# A nanobody against the helix, loop and strand of an Immunity protein 63 domain

The surface this nanobody covers runs along a helix near the target's N-terminus and across a neighbouring loop that leads into a strand. It mixes hydrophobic side chains with acidic ones and offers exposed backbone for hydrogen bonding. The target is an Immunity protein 63 domain-containing protein from Fusobacteriia, possibly just one domain of it.

Target sequence: MYDLQECVEKLNDYLEGLLPGIDGEIDIDMSEEKDNYYWNFDYDKRSYMLTCSKETGIILGESWREGTKAQYKRH

Starting nanobody: QVQLQESGGGLVQSGGSLRLSCAASRNPFRILAAGWYRQAPGNQRELVASISSSGSTAYVDSVKGRFTISRDIAENTVYLQMNSLNPEDTAVYYCKGKLSYLGVDFWYWGKGTQVTVSS

A model of the two together, with the target as the first chain:
């Protein structure tokens, strides 16, 4: 099982790969459910949801155009 | 696993005081900024007080002069001192904290603590 600290370490690495040049001035909202941690934020006109599995520690990302209906899938 | 834990809620008589605490339960997450929110049954969750990373505070008019938000950086804890309580203050109070680790900052909701003010 992976805890939040371990998942944030993986998230940090994932973000550097996904969005090079991103900085800490983004408003990221985190939520936690049974099996996953979720981070939601907007960046460069896109909305993102990044997920870390508590079981595997694998980060998966989704994104869509900011202001679209898919934005309401935020956890 | 709860990353922000509220405490200090309970039952108090009108005119009384309570001090709510919001602590990060797991190091190494630091609380950079925070807000206290409250939700009464049938209402939307509303902001009550906030404290920025620079220490600047803000309050909604209904609590100004009665409530004080503060942060203890050394204890990694945010407080809400609530004085002169009245029944309209009855609600579940939530802490929303901006947690930081490895240069990653994110907002996290606590689970809430019930405050009940009897007449």
């Amino acid at each position: 099982m992976y805890d939040l600290q371990e998942c944030v370490e993986k998230l940090n690495d994932y973000l550097e790969g996904l969005l090079p040049g991103i900085d800490g001035e983004i408003d990221i909202d985190m939520s936690e459910e049974k099996d996953n941690y979720y981070w939601n934020f907007d960046y460069d006109k896109r909305s993102y949801m990044l997920t870390c599995s508590k079981e595997t520690g694998i980060i998966l990302g989704e994104s869509w155009r900011e202001g679209t209906k898919a934005q309401y899938k935020r956890h | 696993q709860v990353q922000l834990q509220e405490s200090g809620g309970g039952l108090v008589q009108s005119g009384g005081s309570l001090r709510l605490s919001c602590a990060a339960s797991r190091n190494p997450f630091r609380i950079l900024a925070a807000g206290w929110y409250r939700q009464a049954p049938g209402n939307q969750r509303e902001l009550v007080a906030s404290i920025s990373s620079s220490g600047s505070t803000a309050y909604v008019d209904s609590v100004k002069g009665r409530f004080t938000i503060s942060r203890d950086i050394a204890e990694n804890t945010v407080y809400l001192q609530m004085n002169s309580l009245n029944p309209e203050d009855t609600a579940v109070y939530y802490c929303k904290g901006k947690l930081s680790y490895l240069g990653v900052d994110f907002w996290y909701w606590g689970k809430g603590t019930q405050v009940t003010v009897s007449s």

Residues are numbered sequentially along each chain, without an antibody numbering scheme. Every structure and every effect on binding here comes from computation, not experiment. Each round makes its swaps in the running best and is compared with it.

## CDR3 across the helix and strand

Round 1 is Y101W. The binder's Y101, in CDR3, lies against Q5, V8 and E9 of the target helix and hydrogen bonds to Q5 and E9. Engineered into the starting design, the swap loosens predicted binding. The nanobody takes a different pose, with the tryptophan hydrogen bonding to the target's N12 and resting against N12, I22, D23, G24, I26 and I28. The bulkier ring, lacking a hydroxyl, probably cannot reproduce tyrosine's fit on the helix. The starting design remains the running best.

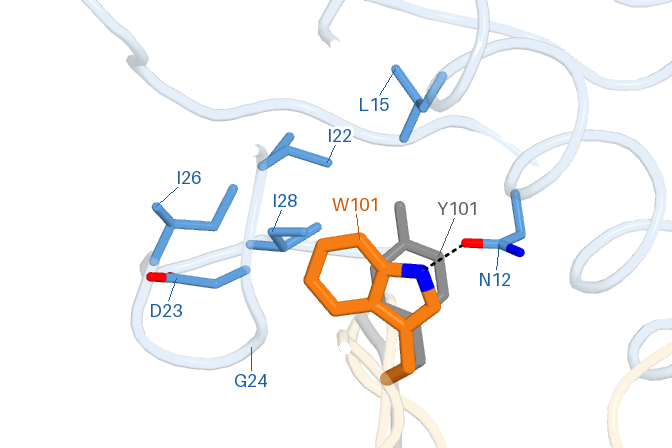
Y101W with the old binder laid onto the new pose, showing the old side chain in gray, the new in orange, and target residues including N12, I22 and I26 in blue. Only one of the repeated predictions is pictured each time, with dashes for its possible hydrogen bonds; a bond that most other predictions lack is treated as absent in the text.

Round 2 is F106L. This CDR3 phenylalanine sits in a hydrophobic patch formed by the target's L4, V8, I28, M30 and W39. Under F106L, predicted affinity goes down sharply, and the complex cannot be modelled reliably. Leucine is still hydrophobic, but it may be too small and the wrong shape to bridge helix and strand.

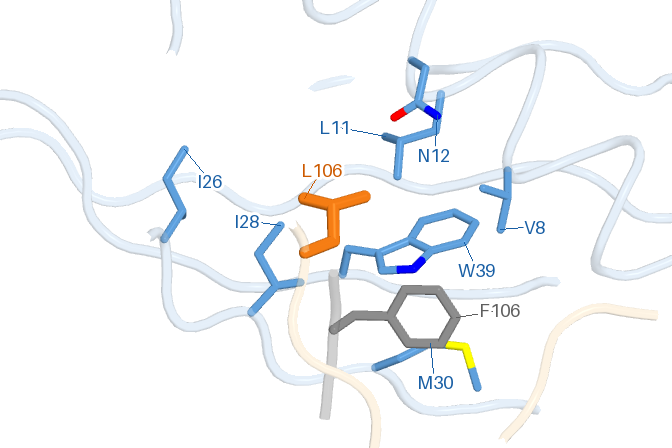
F106L among target residues V8, L11, I28, M30 and W39.

Round 3 combines K98S and F106W in CDR3. The lysine only grazes the target's D27, while the phenylalanine occupies that hydrophobic patch. With both introduced, computed affinity falls steeply and no dependable pose emerges. Tryptophan could crowd the patch, and serine removes a positive charge near an acidic surface, but the two effects cannot be separated.

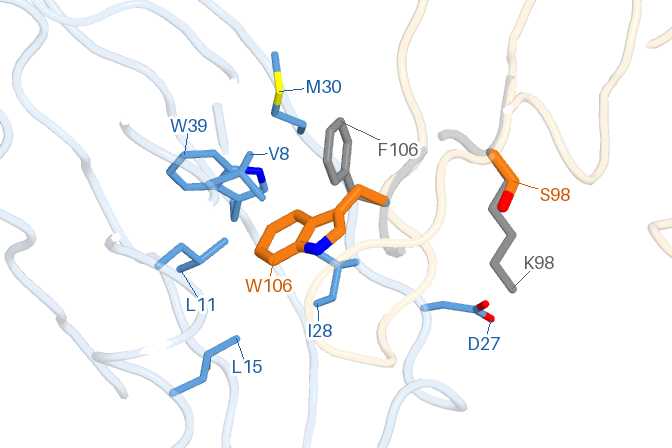
K98S and F106W laid onto the earlier design's pose, near target residues D27, I28, M30 and W39.

## The edge of the strand

Round 4 is W107Y. The binder's W107, also in CDR3, pairs its backbone with those of the target's I28 and M30 and leans on the target's D29. Tyrosine here strongly disfavors binding in the model, leaving the nanobody's placement uncertain. It could make the same backbone bonds, so the contacts hardly explain the loss. Perhaps the indole helps hold CDR3 in shape.

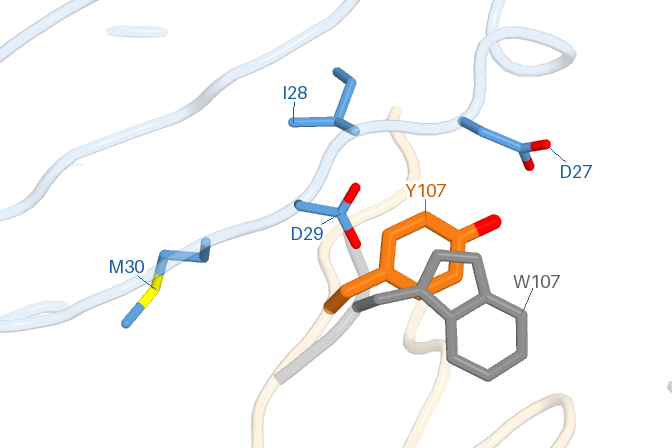
W107Y laid onto the earlier design's pose, beside target residues D27 through M30.

Round 5, W107F, replaces the same tryptophan on the target's I28 to M30 stretch. The prediction is a much looser binder than the running best, again without a settled pose. With or without a hydroxyl, a single ring seems a poor substitute for the indole.

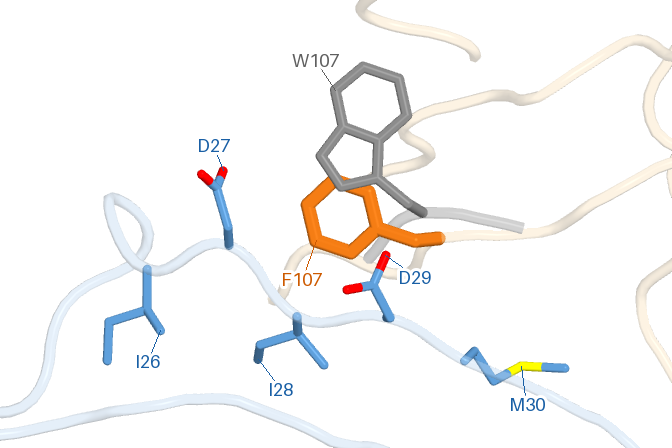
W107F laid onto the earlier design's pose, beside target residues I26 through M30.

## The helix face and CDR1

Round 6 is Y101S, at the tyrosine that covers the target's Q5, V8 and E9. Applied to this binder, it is predicted to be highly detrimental, and no convincing complex results. Serine keeps a hydroxyl but probably holds it too far from the helix, with no ring to cover V8.

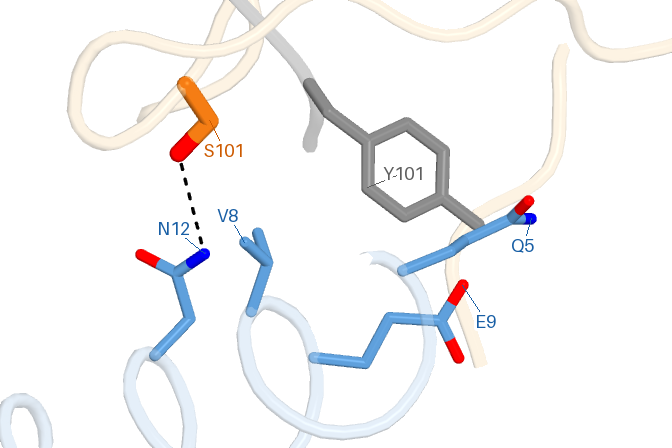
Y101S facing target residues Q5, V8, E9 and N12.

Round 7 pairs P28N with F106W. The binder's P28, in CDR1, rests on the target's Q5, and F106 fills the patch between helix and strand. Together the swaps greatly weaken modelled binding and leave the pose unresolved. Tryptophan at 106 is common to this round and round 3, which makes it a suspect, though losing proline's rigidity could also matter.

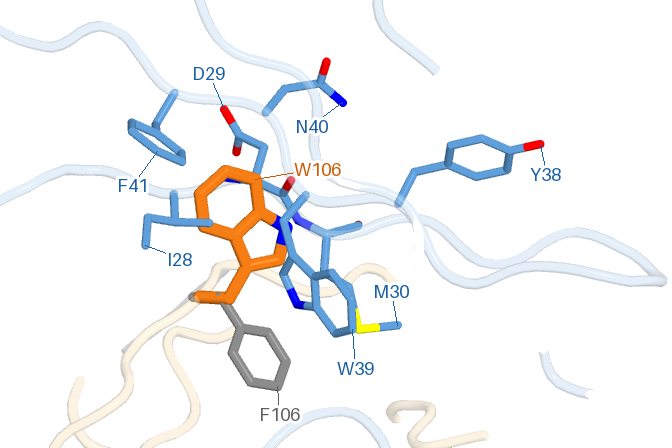
F106W laid onto the earlier design's pose, near target residues I28, M30, W39 and F41.

Round 8 is N27Y, at a CDR1 asparagine that only brushes the target's Q5. Under this swap, expected affinity drops a long way, with no trustworthy pose. So faint a contact does not explain the result, although the asparagine may help shape CDR1.

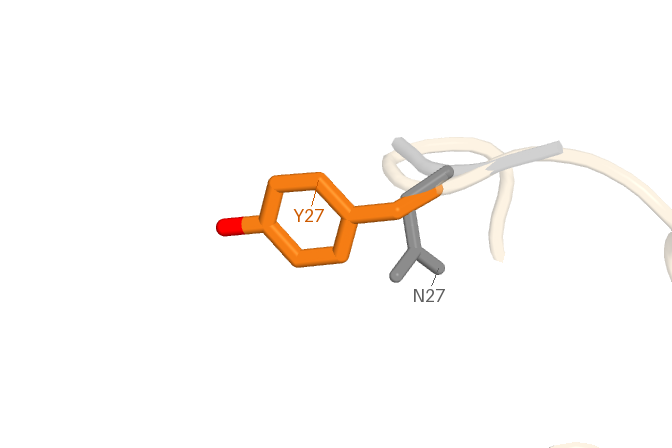
N27Y, with no target residue close enough to be drawn.

Round 9 brings N27G together with D105W. The binder's N27 skims the target's Q5, and D105, in CDR3, has only glancing contact with the target's G24 and I28. With the pair in place, predicted affinity falls heavily and the docking is uncertain. Glycine might make CDR1 too flexible, or tryptophan might be too bulky beside the target loop. Neither is tested alone.

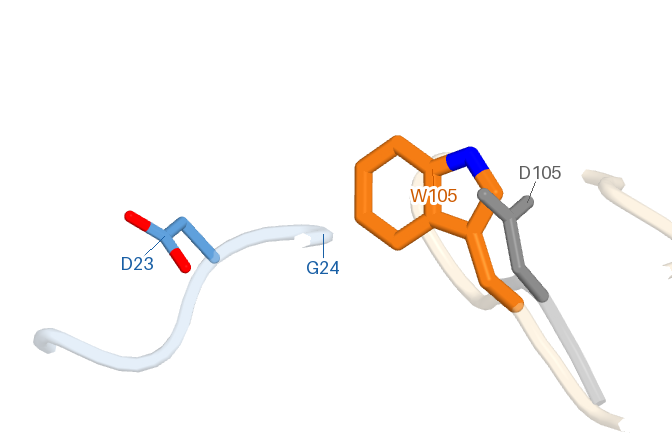
D105W near target residues D23 and G24.

## The aromatic residues of CDR3

Round 10 is W107L, back at the binder residue that pairs with the target's I28 and M30 and touches D29. Leucine is computed to disfavor binding severely, and gives no reliable pose. Tyrosine, phenylalanine and leucine all fare alike here, suggesting a need for the indole's size or shape.

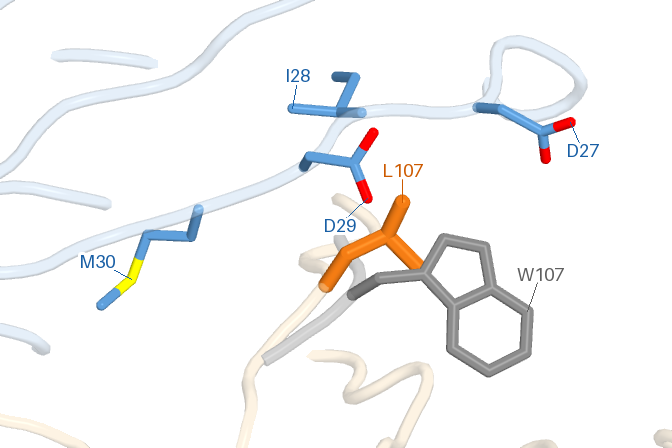
W107L laid onto the earlier design's pose, alongside target residues D27 through M30.

Round 11 combines P28N and F106E, changing the proline on the target's Q5 and the phenylalanine in the hydrophobic patch. This variant is expected to bind far more loosely than the running best, and its placement is doubtful. Burying a carboxylate among hydrophobic residues should be costly, but the proline swap may contribute too.

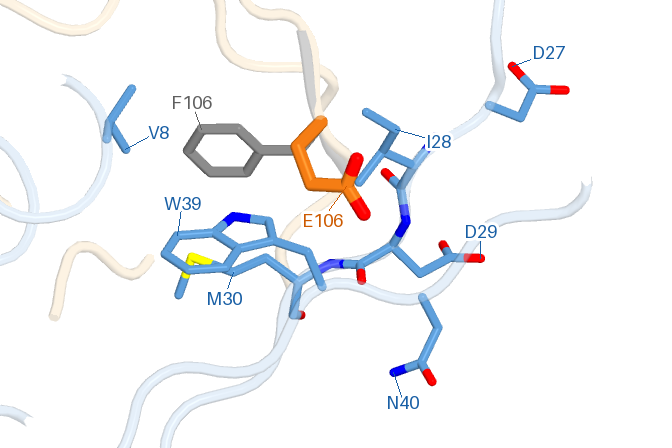
F106E laid onto the earlier design's pose, near target residues V8, I28, M30 and W39.

Round 12 is F106Y, which adds only a hydroxyl to the ring touching the target's L4, V8, I28, M30 and W39. It is predicted to be very harmful to binding, and no pose can be trusted. The patch may offer neither room nor a partner for that hydroxyl. Taken with leucine, this suggests that both shape and nonpolar character count.

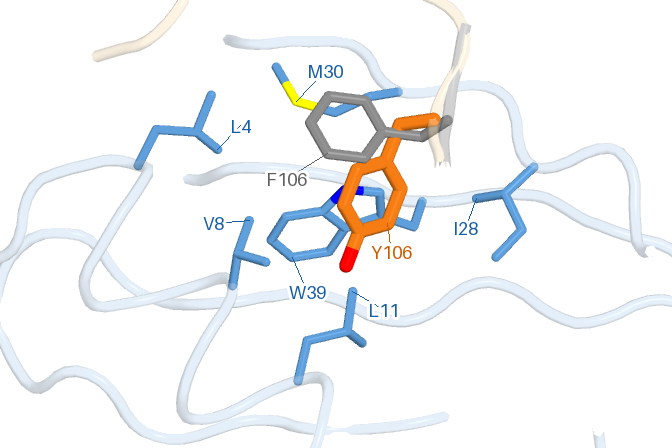
F106Y laid onto the earlier design's pose, among target residues L4, V8, L11, I28, M30 and W39.

Round 13 is Y101T, at the tyrosine hydrogen bonded to the target's Q5 and E9. Built into the running best, still the starting design, it loosens modelled binding drastically and yields no clear pose. Like serine, threonine probably lacks the reach and flat surface to lie along the helix.

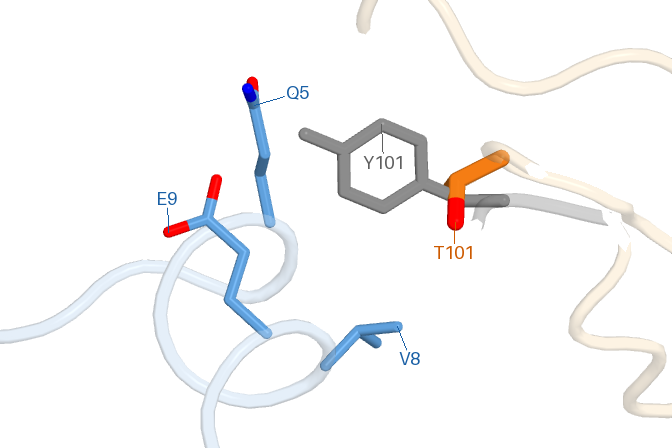
Y101T laid onto the earlier design's pose, opposite target residues Q5, V8 and E9.

## Between the helix and the loop

Round 14 is G103H, at a CDR3 glycine that makes only fleeting contact with the target's G24. Under G103H, predicted affinity goes up. The histidine's backbone hydrogen bonds to the target's N12, and the binder's L102 now rests on N12 too, while W107 loses its contact with the target's D29. Since the new bond uses the main chain, the gain may come from steadying CDR3 against the helix. This variant becomes the running best.

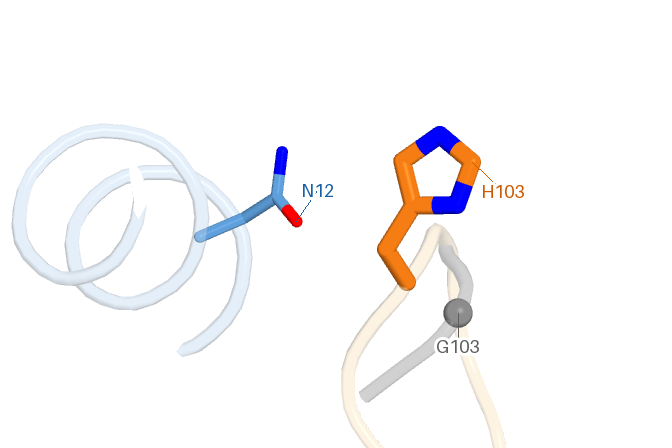
G103H next to the target's N12.

Round 15 is Y101E, again at the tyrosine lying on the target's Q5, V8 and E9. With glutamate introduced, computed affinity plunges and the model finds no secure placement. The ring is gone, as with serine and threonine, and repulsion from the target's E9 could add to the cost.

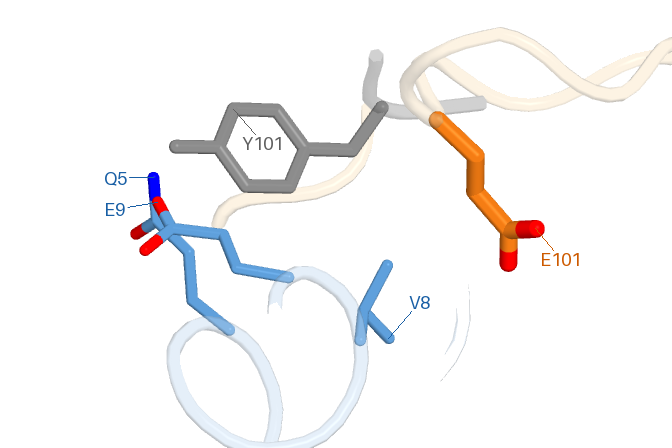
Y101E facing target residues Q5, V8 and E9.

Round 16 is F106P, at the ring seated in the target's hydrophobic patch. Proline strongly disfavors predicted binding and leaves the pose undetermined. It probably fills little of the patch, and it also removes a backbone NH and constrains CDR3.

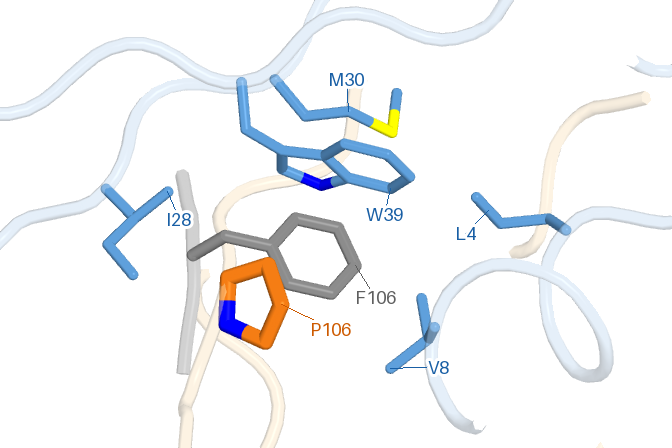
F106P near target residues L4, V8, I28, M30 and W39.

Round 17 combines S53R and D105S. The binder's S53, in CDR2, has no consistent contact with the target, and D105 just grazes the target's I28. The prediction is a tighter binder than the running best. R53 forms a salt bridge with the target's E25, while S105 hydrogen bonds to E25 and pairs its backbone with the target's I26 and I28.

The effects spread along CDR3. The binder's K98 gains a salt bridge to the target's D27, and S100 a hydrogen bond to E25, while K96 loses its bridge to the target's D29. Y101 lets go of the target's Q5 and bonds to N12 through its backbone. Adding a positive charge and removing a negative one plausibly lets the nanobody settle against the acidic loop, though neither swap can take the credit alone. Both are carried forward with G103H.

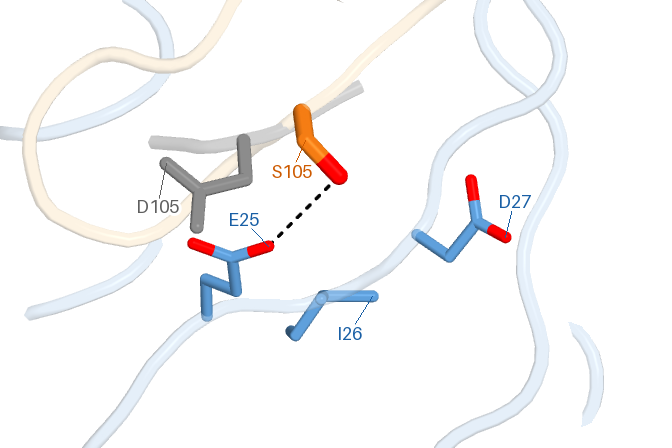
D105S beside target residues E25, I26 and D27.

Round 18 pairs F29I with H103I. The binder's F29, in CDR1, covers the target's L4, Q5 and V8. In the running best, H103 lies against the target's N12, E16 and I22, hydrogen bonds to E16 and the G24 backbone, and uses its own backbone to bond with N12 and I26. The pair is predicted to be highly detrimental to binding.

The binder's I29 keeps the target's Q5 and V8 but misses L4. I103 retains its backbone bonds and touches the target's L15, but gives up histidine's other contacts. The binder's S100 loses its bond to E25 and Y101 its bond to N12, although Y101 now rests on N12 and Y108 bonds to the target's E32. Reduced cover of the helix and the loss of histidine's polar contacts are both plausible causes. Neither swap is kept.

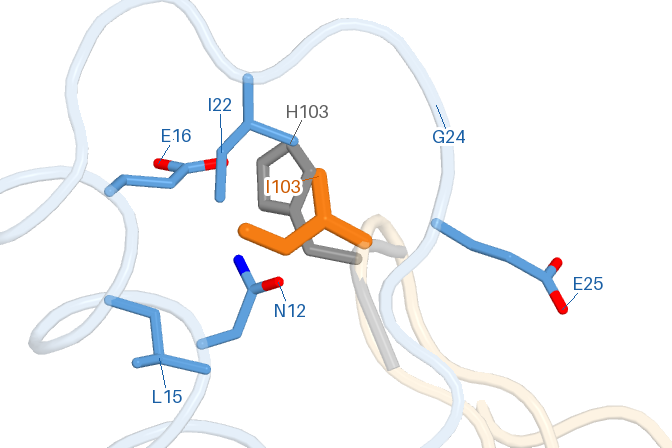
H103I among target residues N12, L15, E16, I22, G24 and E25.

## The interface as a whole

The best design overall comes from round 17 and carries S53R, G103H and D105S. It is predicted to bind far better than the start, with moderate confidence in the modelled interface.

Final nanobody: QVQLQESGGGLVQSGGSLRLSCAASRNPFRILAAGWYRQAPGNQRELVASISRSGSTAYVDSVKGRFTISRDIAENTVYLQMNSLNPEDTAVYYCKGKLSYLHVSFWYWGKGTQVTVSS

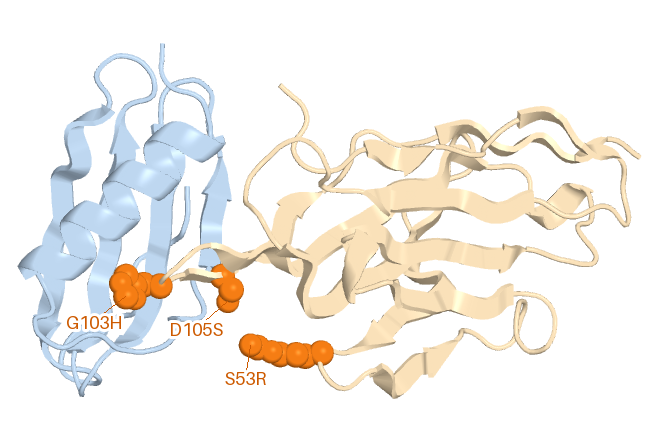
The final complex, with the target pale blue, the binder pale orange, and side chains that differ from the start as orange spheres.

On the helix and hydrophobic patch, the predictions favor keeping the binder's aromatics: phenylalanine at 106 against the target's L4, V8 and M30, and tyrosine at 101 over V8 and E9. Smaller, polar or acidic replacements fare badly, as does tryptophan at 101. They also favor tryptophan at 107, perhaps for loop shape, since it is not among the final design's steady contacts. CDR1 is best left with N27, P28 and F29, though only N27 is changed in isolation.

Toward the target's N12, E16 and acidic loop, the predictions favor polar and basic partners: histidine at binder position 103, serine at 105 with its backbone paired to I26 and I28, arginine at 53 for E25, and lysine at 98 for D27. Bulk or negative charge at 105 and a purely hydrophobic side chain at 103 look best avoided, with the caution that this evidence comes from paired swaps.